# A minibinder on the strands of a Chryseobacterium peptidase

The binder covered a patch of β-strands and adjoining loops on a peptidase from Chryseobacterium, where an edge available for backbone pairing lay beside hydrophobic and acidic side chains. All structures here were modelled, and computation, not experiment, decided whether a mutation strengthened binding, weakened it or left it alone.

Target sequence, possibly a single domain: MTKINITAKIEKNGESFLFYINIFNISEETLKFNLSNNTGGLARETIHLYDKNKNRLNKGVSYMTPINNVTSLTSIETGESTQVILKANLEEIENDLFLEFKGANFNVKKDKTYYFQIEYLDTKSDMIPFNID

Starting binder, 72 residues: MNPNEREFEVTVNGKIYYFFFYRDGNKVIVTVKDEKGNIVMIATAPLESDSIAEFDKVVRRMLLYIVRLLSR

The binder's strand 4 formed backbone hydrogen bonds with target S62 and M64, and laid side chains against target V61 and Y63. Its helix 1 also covered those side chains and reached across to target E94, F98 and E100. Each variant was made from the running best and compared with it. Mutations always refer to the binder.

## Strand 4 and the neighbouring helix

I42M with M62Q was predicted to diminish binding. On strand 4, I42 had paired its backbone with target M64, while helix residue M62 had grazed target V61. The variant could not be placed reliably on the target, and neither mutation could be singled out.

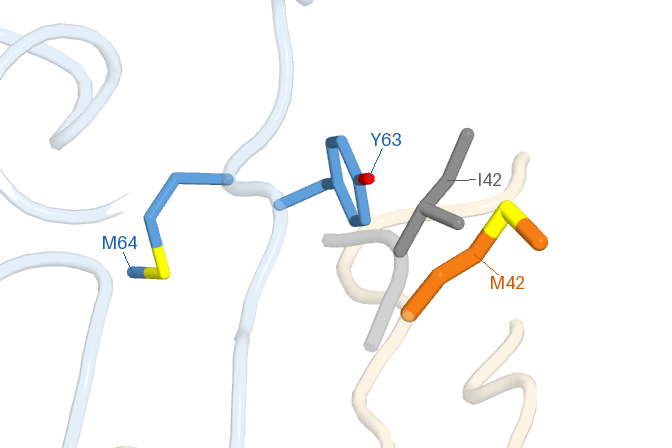
I42M near target Y63 and M64, with the old side chain gray, the new one orange and target residues blue. Dashes in these pictures mark polar contacts in a single prediction; the text goes by what most predictions agree on, which may be fewer bonds.

R68K increased predicted affinity and became the running best. The helix arginine had hydrogen-bonded to the backbone of target E92, whereas lysine formed a salt bridge with target E91. Pairing the positive charge with a carboxylate probably accounted for the gain.

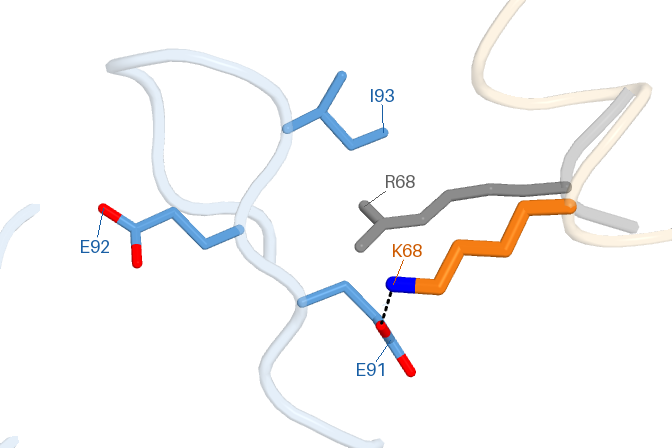
R68K beside target E91, E92 and I93.

With M41I, predicted affinity was lower. The strand methionine had rested against target Y63, but isoleucine only skimmed Y63 through P66. Binder V40 picked up a contact with target I67, evidently without compensating. A shorter, branched side chain may have reached the ring less well.

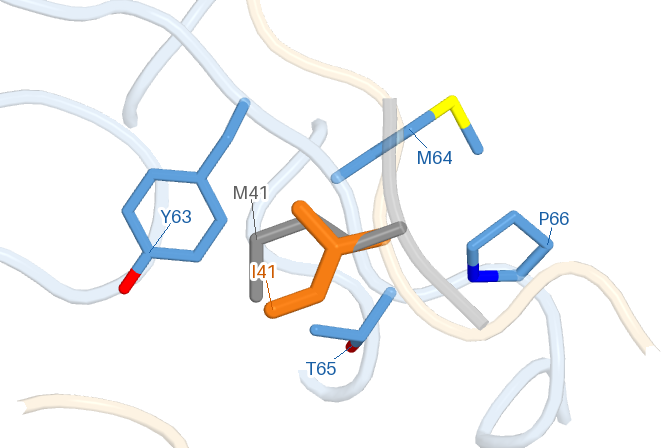
M41I alongside target Y63, M64, T65 and P66.

N38R left predicted affinity about the same and was not kept. Neither side chain at this loop position touched the target consistently, so the added charge had no apparent partner.

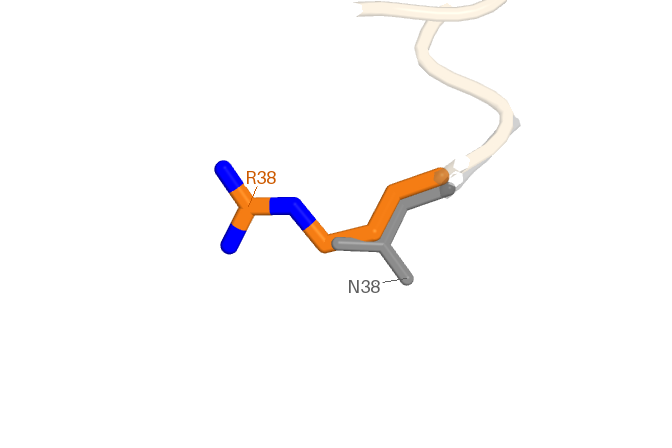
N38R, with no target residue near enough to draw.

## Helix 1 over target Y63 and E100

Y65E was predicted to diminish binding sharply. The helix tyrosine had lain against target V61, Y63, I93 and E100, and hydrogen-bonded to E100. Glutamate yielded no dependable complex, plausibly because it removed the ring and brought a negative charge close to an acidic residue.

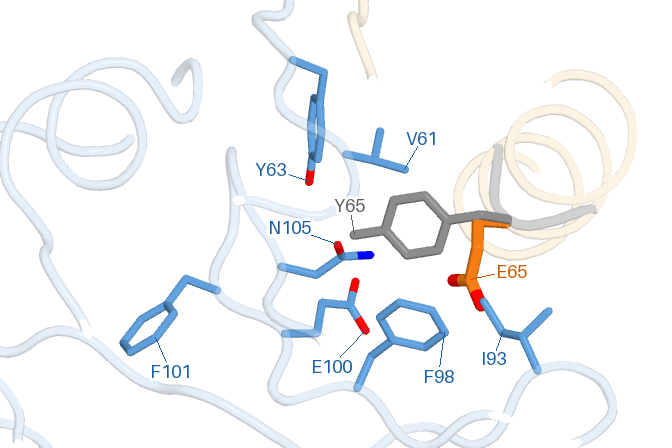
Y65E laid onto the earlier design's pose, among target V61, Y63, I93, E100 and N105.

Together, K68R and L69Q raised predicted affinity greatly, giving a new running best. Arginine now formed salt bridges with both E91 and E100 of the target, where lysine had reached only E91. Glutamine kept leucine's contact with target Y63 and added a hydrogen bond to it.

Nearby, binder Y65 gave up target I93 and its bond to E100, and bonded to the target backbone around F101 and G103. Binder M62 settled against target V61, and binder L64 left target E94. Because K68R restored the original residue, this variant differed from the start by L69Q alone, which suggested that glutamine enabled the new arrangement.

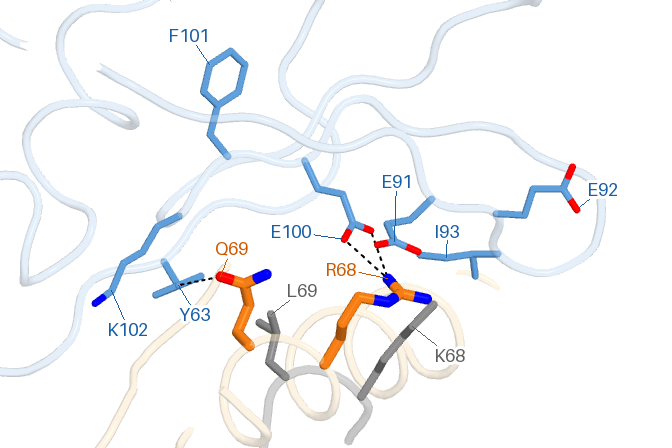
K68R and L69Q near target Y63, E91, E92, I93 and E100.

Predicted affinity fell steeply with Y65F. Phenylalanine still touched target V61, Y63, E100 and N105, but lost tyrosine's hydrogen bonds to the backbone of F101, G103 and A104. Binder M62 also lost target V61, and new contacts with target I93 and E94 did not make up the difference. The hydroxyl seemed to anchor the ring in place.

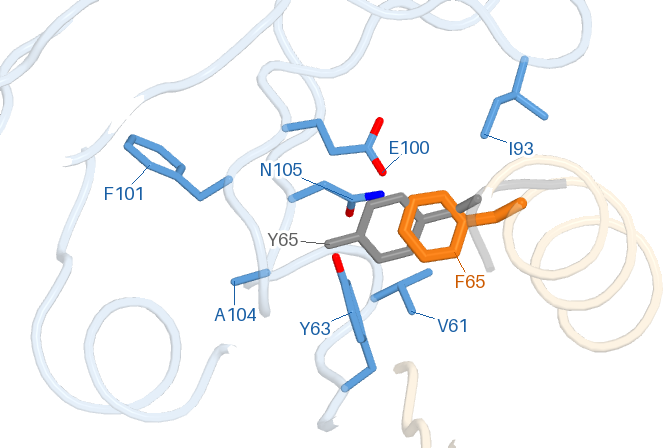
Y65F among target V61, Y63, E100, F101, A104 and N105.

## The loop, strand and helix around target S62 to P66

I39V made no appreciable difference to predicted binding, so the running best stood. Both residues merely brushed target P66 from a binder loop, and the missing methyl group apparently mattered little.

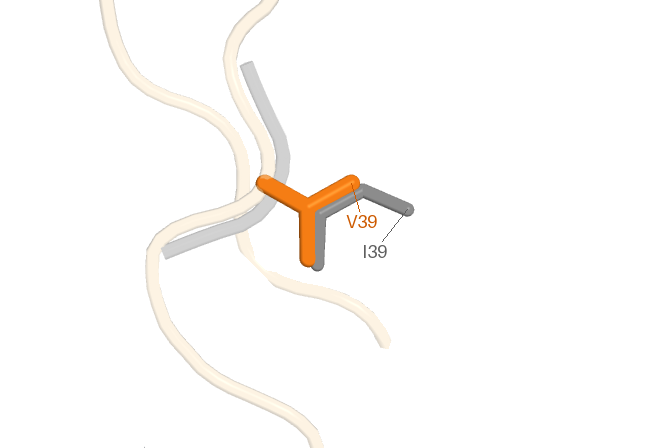
I39V, with no target residue within drawing range.

Combining T44I and Y65R was predicted to diminish binding severely, and no reliable pose emerged. Strand residue T44 had bonded to target S62 through both backbone pairing and a further hydrogen bond, and isoleucine has no hydroxyl to offer. Arginine might seem suited to nearby target E100, but it could hardly reproduce the tyrosine's fit. Either mutation could have been responsible.

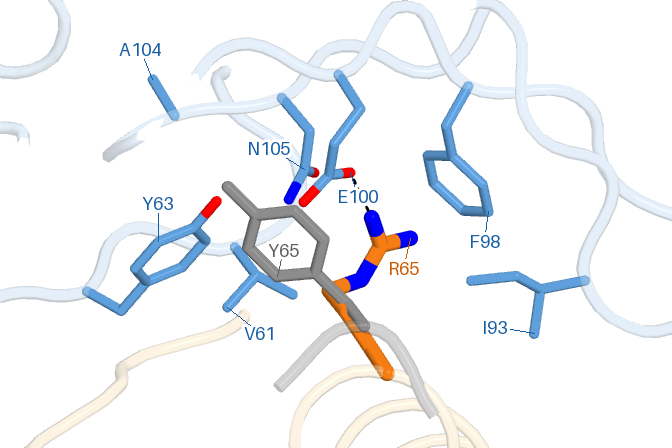
Y65R surrounded by target V61, Y63, I93, F98, E100, A104 and N105.

For M41F plus L64V, predicted affinity was far lower. M41 had contacted target Y63, and helix residue L64 had contacted target I93. With no trustworthy model of the complex, a crowding phenylalanine and a valine less suited to a helix both remained possible causes.

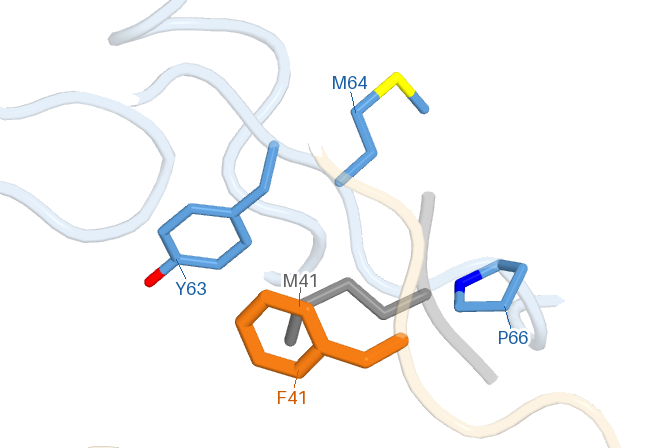
M41F next to target Y63, M64 and P66.

## The helix face from target E94 to Y63

R60H and Y65T together decreased predicted affinity. Histidine held on to target E94, though with a hydrogen bond in place of arginine's salt bridge. Threonine reached only target V61, giving up the tyrosine's other contacts and backbone bonds. Binder R68 lost its bridge to target E100, while binder L64 regained target E94. The contacts did not explain why this pair cost less than Y65F.

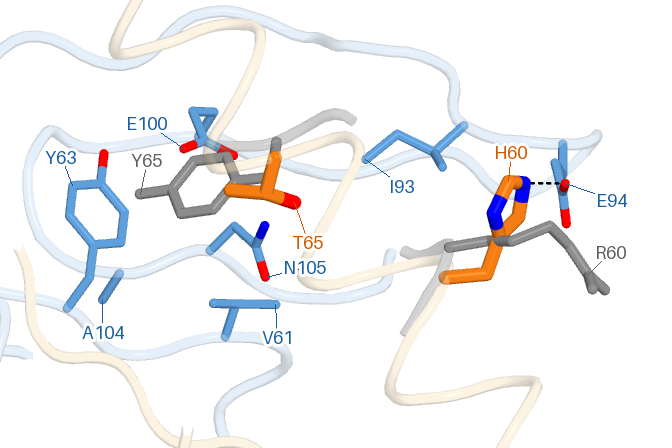
Y65T and R60H with target V61, Y63, I93, E94 and E100.

V40A paired with Q69H was predicted to diminish binding greatly, leaving the binder's position uncertain. Strand residue V40 had only lightly touched target T65 and P66, whereas Q69 had hydrogen-bonded to target Y63. Histidine may have lacked the geometry for that bond, although V40A could also have contributed.

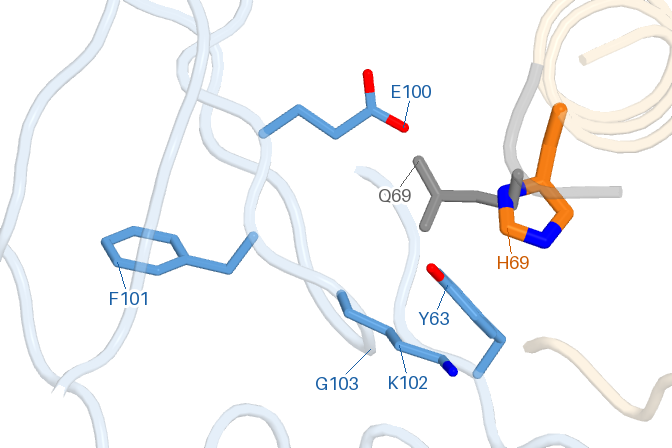
Q69H near target Y63 and E100 through G103.

Predicted affinity also dropped heavily with P46N and Q69Y. P46, on strand 4, had made glancing contact with target K59 and G60. Tyrosine may have been too bulky for glutamine's place beside target Y63, but the variant gave no credible pose and the two effects could not be separated.

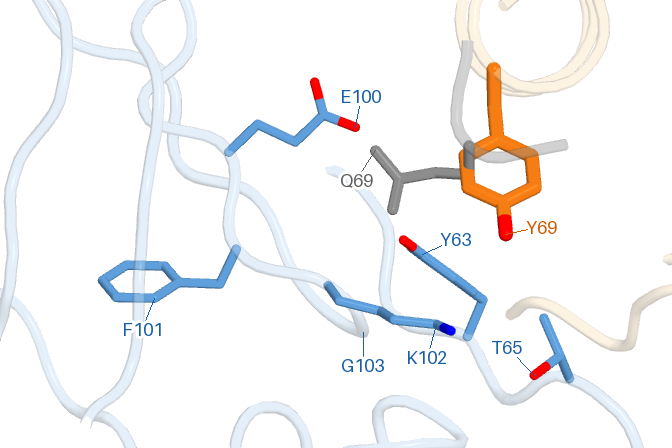
Q69Y near target Y63, T65 and E100 through G103.

R68L produced a large decrease in predicted affinity. Arginine had bridged target E91 and E100, and with leucine the complex could not be modelled with confidence. Given the earlier lysine variant, a positive charge appeared to be what this acidic spot needed.

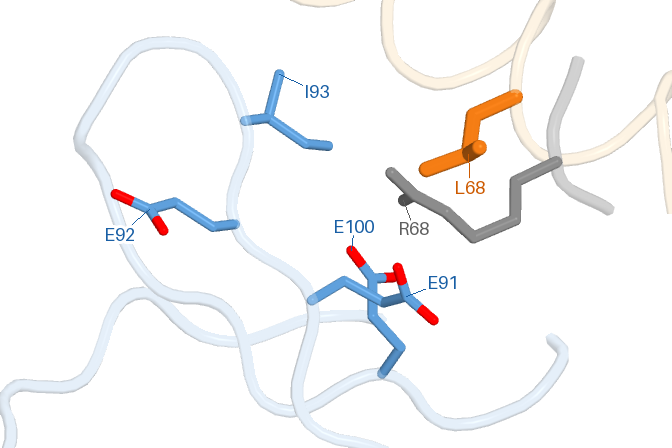
R68L facing target E91, E92, I93 and E100.

## The paired strands and the binder's C-terminus

M41V with A43F was predicted to diminish binding drastically. Both original strand residues had nestled against target Y63, and the variant found no convincing placement. Valine may have fallen short of the ring, or phenylalanine may have overfilled the space where alanine fitted.

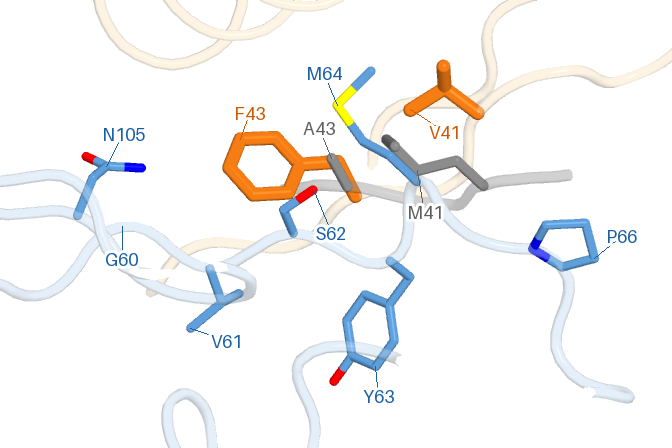
A43F and M41V along target G60 through M64, with P66 and N105.

I42L with R72W was predicted to boost binding, and this variant became the running best. Leucine preserved the backbone hydrogen bond to target M64. The terminal R72 had bridged target E91 and E100 in the starting design but by now had no lasting partner, and tryptophan just grazed target N89. These small differences did not explain the gain or show which mutation supplied it.

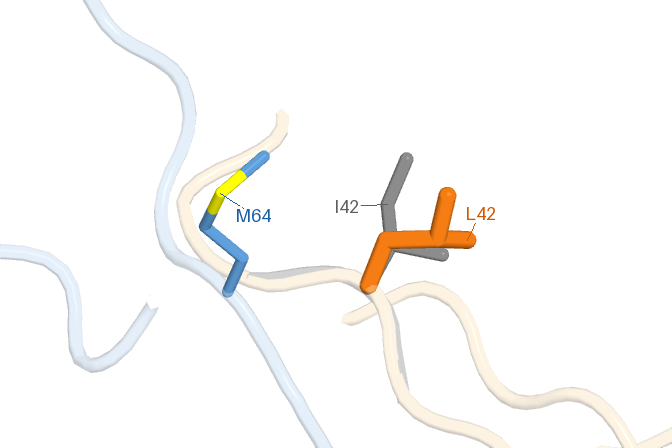
I42L beside target M64.

## What this target wants from a binder

That last variant was the overall best. It carried I42L, L69Q and R72W, had a confidently modelled interface, and its predicted affinity was far higher than the starting design's.

Final binder: MNPNEREFEVTVNGKIYYFFFYRDGNKVIVTVKDEKGNIVMLATAPLESDSIAEFDKVVRRMLLYIVRQLSW

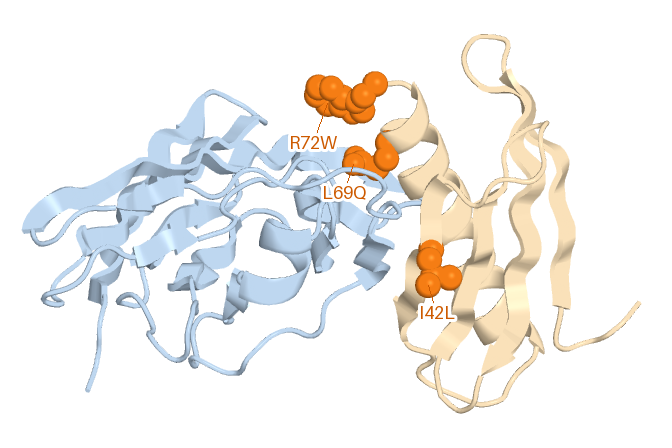
The final complex, with the target pale blue, the binder pale orange and side chains that differ from the start as orange spheres.

The predictions favored a strand paired with target S62 and M64 through binder positions 44 and 42, with flexible M41 and small A43 against target Y63. On the helix, they favored tyrosine at 65, its ring over target V61 and Y63 and its hydroxyl within reach of the backbone from F101 to A104. Glutamine at 69 supplied a hydrogen bond to target Y63. Position 68 called for a positive charge, with arginine spanning target E91 and E100 once Q69 was present. Binder R60 and R61 met target E94 and D96, though their contributions were never isolated.

The predictions argued against replacing Y65, even with phenylalanine, against leucine at 68 and against isoleucine at 41. Aromatic rings at 41, 43 or 69 also fared badly, although each came with another mutation. The changes tried at loop positions 38 and 39 were tolerated but offered no predicted gain.